Engineer: A phenylalanine on a strand stands out at this site on the target, a carboxypeptidase regulatory-like domain-containing protein from Planctomycetia.

The target sequence is: MKFPLLSMTLCLLAIGCGPTGPKLAEVSGVITIDGKPLHGAVVSFSPAEPGGSPSYGLTDVEGRYSLFFSRDRTGAMPGKHNVTIETEKLGREDQQALRDAGQPVPEYVAIPYRYRQMGTLTADVESGRNEVNLELTSAKK

The starting 64-residue minibinder is: QDPADRRLDIFIEYALRRARDKGQALLILIILRRLVDRFVRDPETRERLKKELATLYKAARSAQ

Co-folded model of the target and the binder:
Amino acid sequence: MKFPLLSMTLCLLAIGCGPTGPKLAEVSGVITIDGKPLHGAVVSFSPAEPGGSPSYGLTDVEGRYSLFFSRDRTGAMPGKHNVTIETEKLGREDQQALRDAGQPVPEYVAIPYRYRQMGTLTADVESGRNEVNLELTSAKK
Amino acid sequence: QDPADRRLDIFIEYALRRARDKGQALLILIILRRLVDRFVRDPETRERLKKELATLYKAARSAQ
């Protein structure tokens, strides 16, 4: 009983899964709200299928993002994703630190709560390279 | 792996890759510090991550 038979069985069952992880597709794009670049937004691509792992990105001053899957892998799993977007209001000390470093300070933009909910935005990620632009609106629907 | 830990690993890598070129490393580290304060519930993990982020923050400021 001290040799975990379950551990040996799991190793045999995992023969088809490589240690390198899933194949990834490159994803980038631009996020706007009301036609303006959305700087400093966190975008999340969560696979719609159970068992998938999400990818994340952060937008720059032009609203452009690229997805990261893990510490050393870029992109996202192929397939349908739910896309959510979050913004963060920076405090005065954080804004001053950016100004002191000569970096752009993102202006806080409140985005509608629906963009933080699964199902509002979706994207189909195909193998290879994908450009996914997200045009948000502040108007009610 | 805890989804919060995975999210932080992604953003730390993003910050490191951008620290020299795009001027976003500091913003990423500021955002991560706030996420750790809000969402990491284990005090020991939270303190460790805050120390790591503080070290990276100082390095990012010096590289500017």
């Amino acid at each position: 009983m001290k040799f975990p038979l379950l551990s040996m069985t799991l190793c045999l069952l995992a023969i088809g899964c490589g240690p390198t992880g899933p194949k990834l597709a490159e994803v980038s794009g631009v996020i706007t709200i009301d036609g303006k670049p959305l700087h400093g937004a966190v975008v999340s691509f969560s696979p719609a299928e159970p068992g998938g792992s999400p990818s994340y990105g952060l937008t720059d001053v032009e609203g452009r993002y690229s997805l990261f899957f893990s510490r050393d892998r870029t992109g996202a799993m192929p397939g349908k994703h739910n896309v959510t977007i979050e913004t963060e209001k920076l405090g005065r000390e954080d804004q001053q630190a950016l100004r002191d470093a000569g970096q752009p300070v993102p202006e806080y933009v409140a985005i509608p709560y629906r963009y933080r909910q699964m199902g509002t935005l979706t994207a189909d990620v195909e193998s290879g390279r994908n450009e996914v632009n997200l045009e948000l609106t502040s108007a009610k629907k | 792996q805890d989804p919060a830990d995975r999210r932080l690993d992604i953003f730390i890598e993003y910050a490191l890759r951008r620290a020299r070129d795009k001027g976003q490393a500091l913003l990423i580290l500021i955002i991560l510090r706030r996420l750790v304060d809000r969402f990491v519930r284990d005090p020991e993990t939270r303190e460790r991550l805050k120390k790591e982020l503080a070290t990276l923050y100082k390095a990012a400021r010096s590289a500017q």

How do they meet?

Analyst: Binder helix 1 lies against that phenylalanine, F68, and target Y56 and L58, while helix 2 reaches target E88, D94 and L98. All structures and outcomes here are computed, not measured. Each candidate mutates the template, the best binder so far.

Engineer: The first combines E13G, L26M and K51R. Binder E13 rests on target R71, L26 in helix 2 on target L98, and K51 has no steady partner.

Analyst: It ranks higher and becomes the template. G13 only grazes the target, R51 stays free, and M26 spans target L98 and A101. Flexible methionine may cover that nonpolar patch better, though no mutation is isolated.

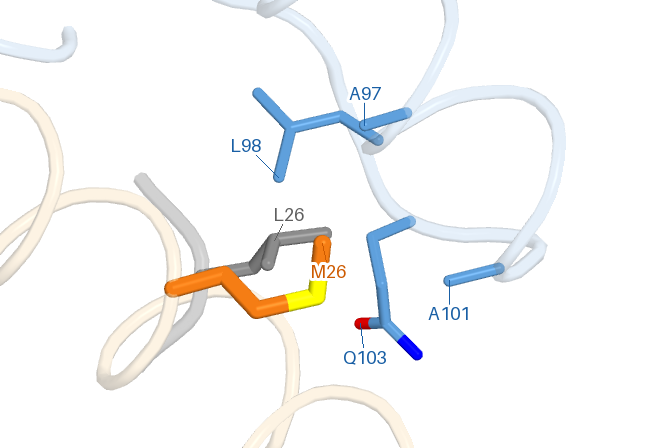
L26M near target L98 and A101, with the old side chain gray, the new one orange and target residues blue. Throughout, dashed lines are the polar contacts of just the one model drawn; a bond that most other predictions lack is treated as absent in the text.

Engineer: What about G13W, R17H and M26F? G13 and R17 sit by target F68, and M26 on target L98 and A101.

Analyst: The predicted effect is strongly negative. No reliable binding arrangement emerges, so crowding by the new rings is only a guess.

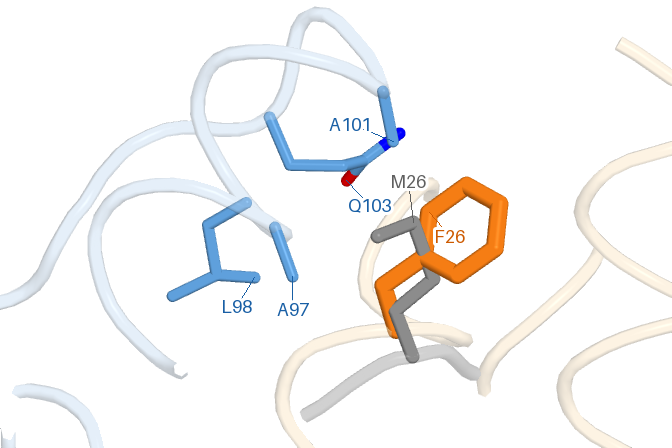
M26F beside target A97, L98 and A101.

Engineer: And R17E, G23R and I30F? R17 meets target F68, the loop backbone at G23 bonds to target Q103, and I30 contacts target D94 and L98.

Analyst: This ranks lower. Its placement is uncertain too, leaving no contacts to explain why.

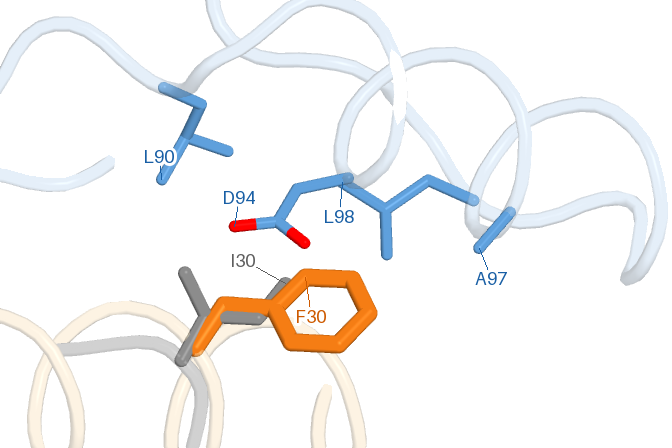
I30F among target L90, D94 and L98.

Engineer: Take R17D, I31V and F39K. R17 leans on target F68, I31 on target V42 and L58, and F39 has no lasting contact.

Analyst: The predicted effect is positive, so all three carry forward. D17 still meets target F68, V31 keeps target L58, and K39 is free. Binder R6, Y14 and R18 gain contacts, suggesting that shorter side chains let helix 1 settle.

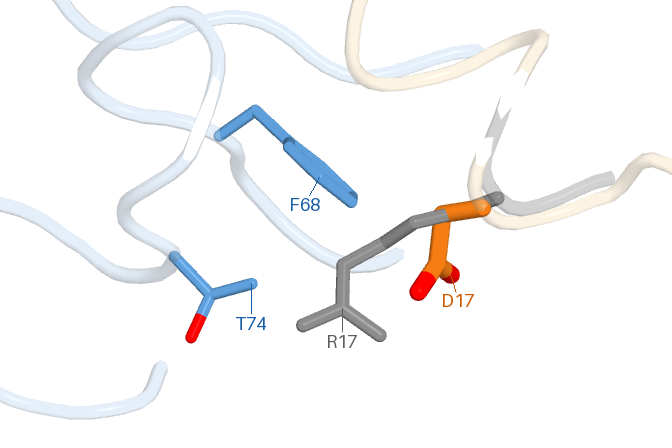
R17D next to target F68 and T74.

Engineer: How do P3N, L35V and Y57E fare? Only Y57, in helix 3, reaches the target, brushing its A97.

Analyst: They rank lower. N3 skims target P54, while V35 and E57 have no steady partners. Binder R18 and Q24 lose hydrogen bonds to the target, so the cost may be indirect.

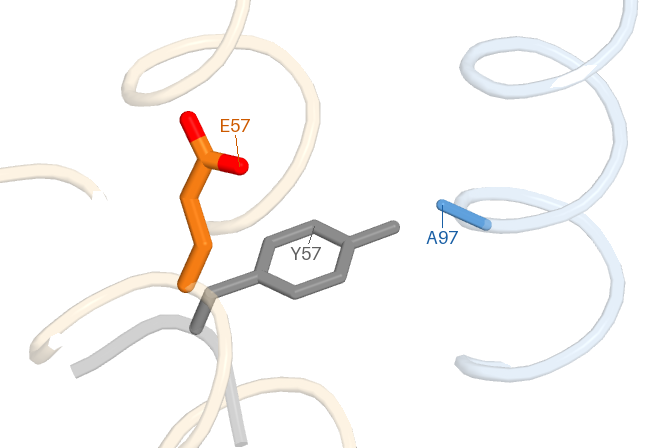
Y57E with target A97.

Engineer: Suppose P3N comes with Y14I and K58A. Binder P3 and K58 are free, while Y14 covers target G57, L58 and F68 and hydrogen-bonds to the L58 backbone.

Analyst: The predicted effect is negative. Binder N3 and A58 remain free, and I14 retains target G57 and F68. Isoleucine has no hydroxyl for the backbone bond, which may matter when nothing replaces it.

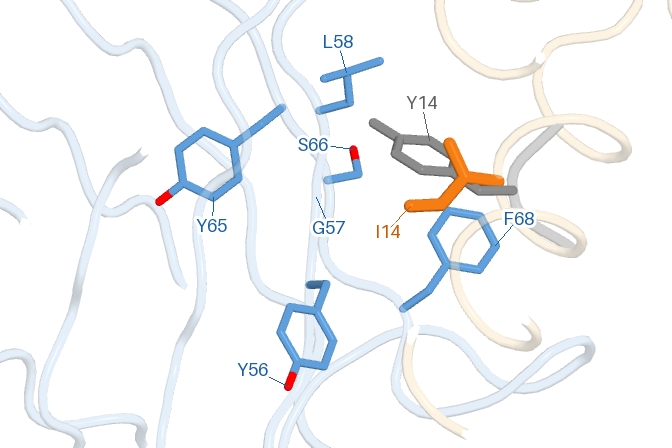
Y14I against target G57, L58 and F68.

Engineer: What of R6Y, F11L and R18M in helix 1? R6 bonds to the backbone of target P54 and F69, F11 lies on target Y56, and R18 bonds to target S66.

Analyst: That candidate ranks far lower. Y6 bonds to target S53 instead, L11 stays on target Y56, and M18 disengages. The salt bridge from binder D9 to target R71 also goes. Losing the arginines' hydrogen bonds plausibly loosens the helix's hold.

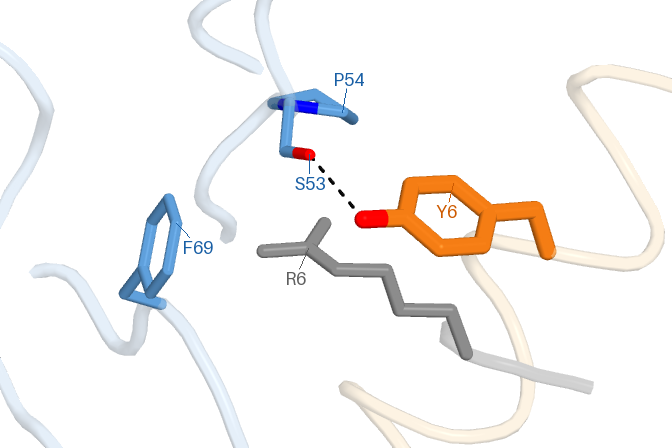
R6Y near target S53, P54 and F69.

Engineer: Consider R7M, Y14I and I28T. R7 touches target Y56, Y14 has its bond to target L58, and I28 in helix 2 rests on that same leucine.

Analyst: It ranks higher, giving a new template. M7 lets go, I14 contacts target G57 and F68, and T28 keeps target L58. Binder R18 now bonds to that leucine's backbone, and R38 pairs with target E86. R18 may be taking over tyrosine's role, which would explain why Y14I fares differently in this company.

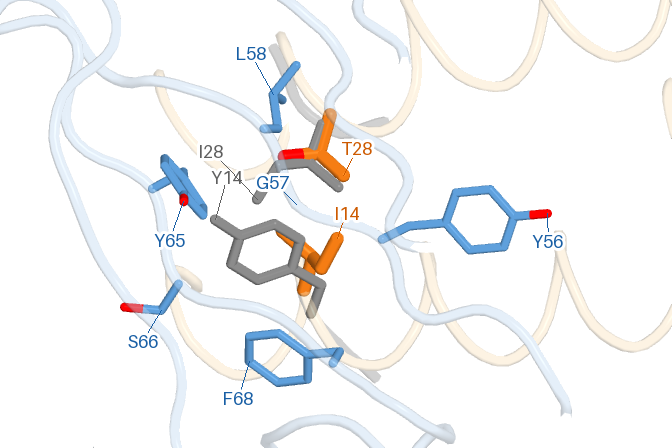
Y14I and I28T around target G57, L58 and F68.

Engineer: Next are I12W and G23H. I12 lies against target R71, and G23 hardly reaches target L98 and Q103.

Analyst: The pair ranks lower. W12 keeps target R71, and H23 hydrogen-bonds to target Q103 and P104, so their contacts don't explain it. Binder K39 loses a salt bridge to target E86, and the loop may prefer glycine's flexibility.

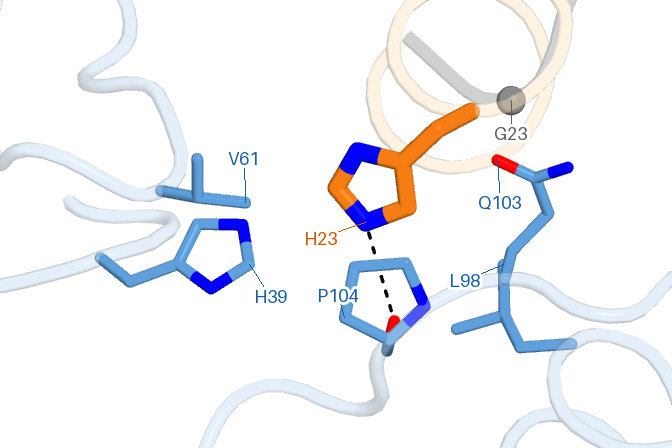
G23H beside target Q103 and P104.

Engineer: What happens with R6E, F11L and D17S? R6 holds the target backbone, F11 covers target V42 and Y56, and D17 meets target F68.

Analyst: The predicted effect is negative, and large. E6 detaches, while L11 and S17 merely graze target Y56 and F68, respectively. Glutamate cannot donate hydrogen bonds to backbone carbonyls as arginine can, and the smaller side chains probably leave gaps.

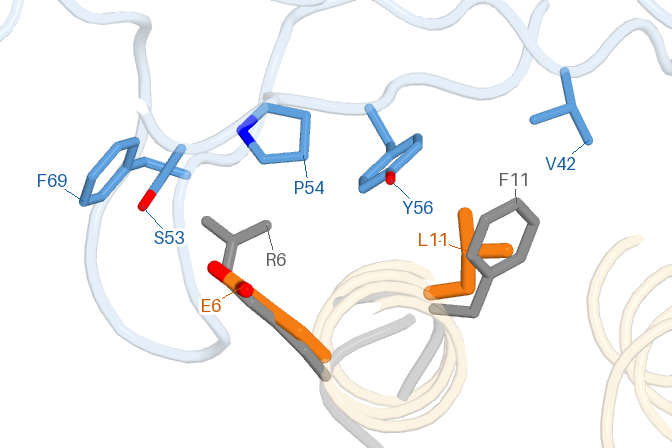
R6E and F11L with target V42, P54, Y56 and F69.

Engineer: And D17L, L27M and R33L? D17 sits on target F68, L27 nestles among target H39, L58, L98 and P106, and R33 pairs with target D94.

Analyst: Together they rank much lower. L17 only brushes target R71, M27 contacts target L90 and P106, and L33 has no partner. The lost salt bridge and the poorer fit of unbranched methionine could both contribute.

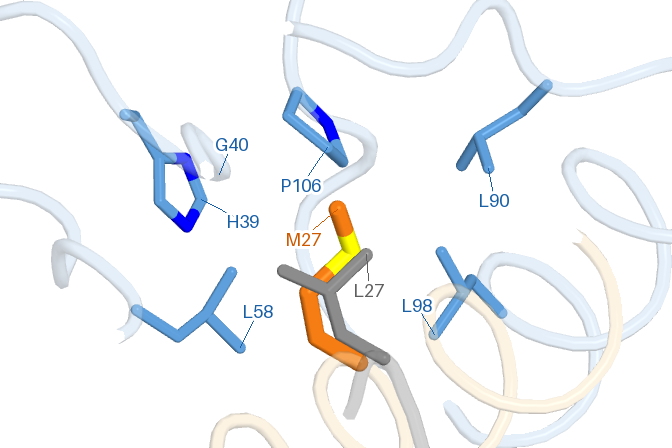
L27M among target H39, L58, L90, L98 and P106.

Engineer: How about D17W, R38W and K39R? D17 touches target F68. In helix 2, R38 forms salt bridges with target E86 and E88, and K39 with E86.

Analyst: Here the predicted effect is negative. W17 and R39 keep those partners, but W38 scarcely reaches target E88. A neutral ring probably suits this acidic patch less than arginine does.

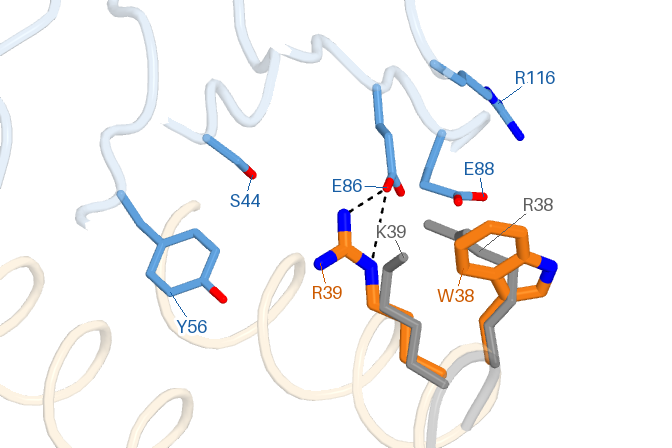
R38W and K39R facing target E86 and E88.

Engineer: Then I10F, I12L and T28N? I10 fits among target Y56, F68, F69 and S70, I12 meets target R71, and T28 target L58.

Analyst: This ranks far lower. L12 and N28 hold their contacts, but F10 retains only target Y56. Binder R6 loses its backbone bonds and D9 its salt bridge, suggesting that the ring is too bulky and displaces helix 1.

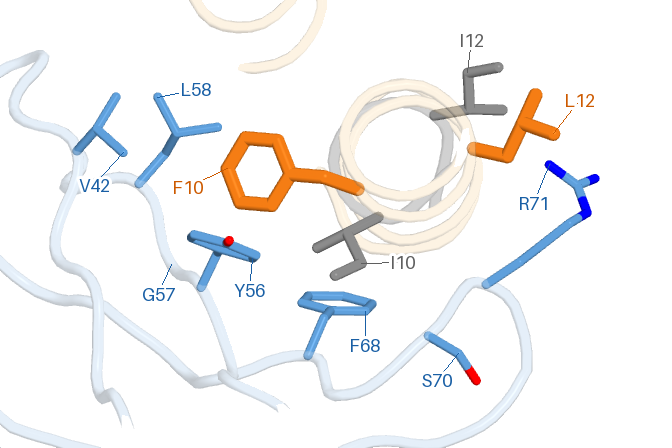
I10F and I12L near target Y56, F68 and R71.

Engineer: What do R6D and D17M do? R6 bonds to target P54 and F69, and D17 rests on target F68.

Analyst: Their predicted effect is negative. M17 maintains its contact, whereas D6 has none, again pointing to arginine's hydrogen bonds. The steeper falls with R6Y and R6E both include F11L, hinting that binder F11 matters too.

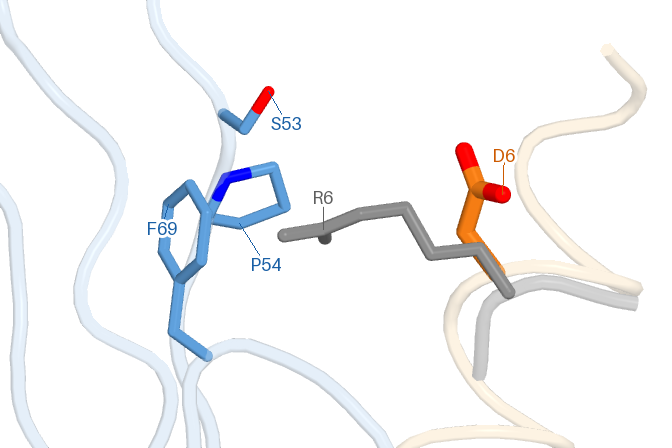
R6D by target S53, P54 and F69.

Engineer: And L8I, D9E and G13E? L8 is free, D9 pairs with target R71, and G13 skims target F68 and R71.

Analyst: The ranking is essentially unchanged, and the template stays. I8 is free and E9 preserves the salt bridge. E13 contacts target R71 but nears the like-charged target D72, so gains and costs may cancel.

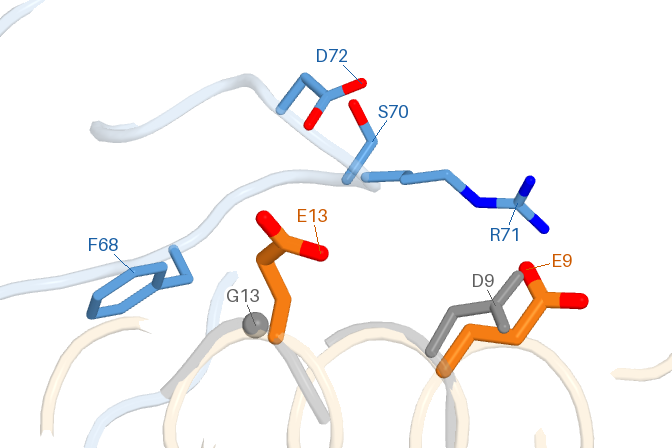
G13E and D9E beside target R71 and D72.

Engineer: What about R34S and R61L? R34 in helix 2 forms a salt bridge with target E88 and bonds to the backbone of target K89. R61 in helix 3 has no stable contact.

Analyst: The candidate ranks higher and both are kept. S34 hydrogen-bonds to target E88, L61 stays free, and the backbone of binder M26 gains a bond to target Q103. A small polar residue may suffice with binder R38 already pairing with that glutamate, but neither mutation is tested alone.

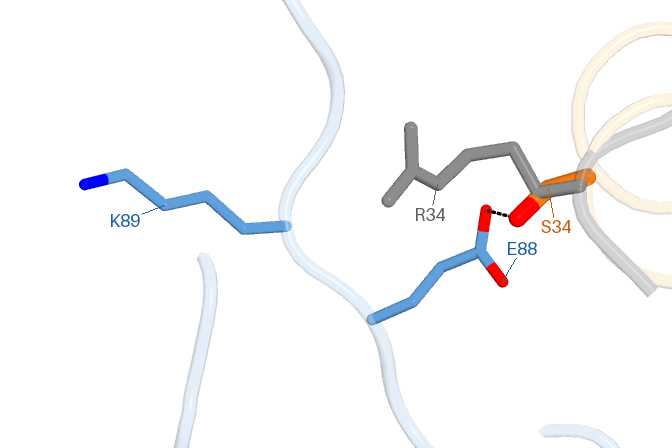
R34S next to target E88 and K89.

Engineer: Which design is best overall?

Analyst: That one, which ranks far higher than the start and has a confidently predicted interface. It carries R7M, E13G, Y14I, R17D, L26M, I28T, I31V, R34S, F39K, K51R and R61L.

Its sequence is: QDPADRMLDIFIGIALDRARDKGQAMLTLIVLRSLVDRKVRDPETRERLKRELATLYKAALSAQ

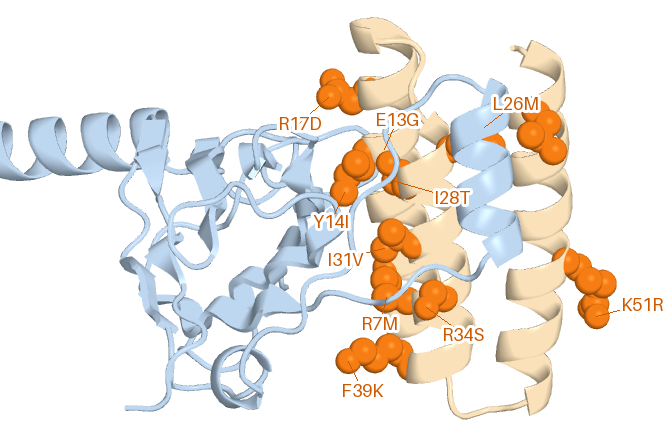
The final complex, with the target pale blue, the binder pale orange and side chains that differ from the start as orange spheres.

Engineer: So what does this target want from a binder?

Analyst: Since the mutations come in groups, each preference is an inference. On helix 1, the predictions favor arginine at 6 for the backbone of target P54 and F69, an acid at 9 for target R71, isoleucine at 10 between target Y56 and F68, and phenylalanine at 11 over target V42 and Y56. They also favor a hydrogen bond to the target L58 backbone, from binder Y14 or R18.

On helix 2, they favor aliphatic side chains, M26, L27 and I30, around target L98 and its neighbors, and positive charges at 33, 38 and 39 for target D94, E88 and E86, with serine sufficient at 34. They disfavor acids or tyrosine at binder position 6, removing the charge at 33 or 38, and bulky replacements for binder I10 or G23.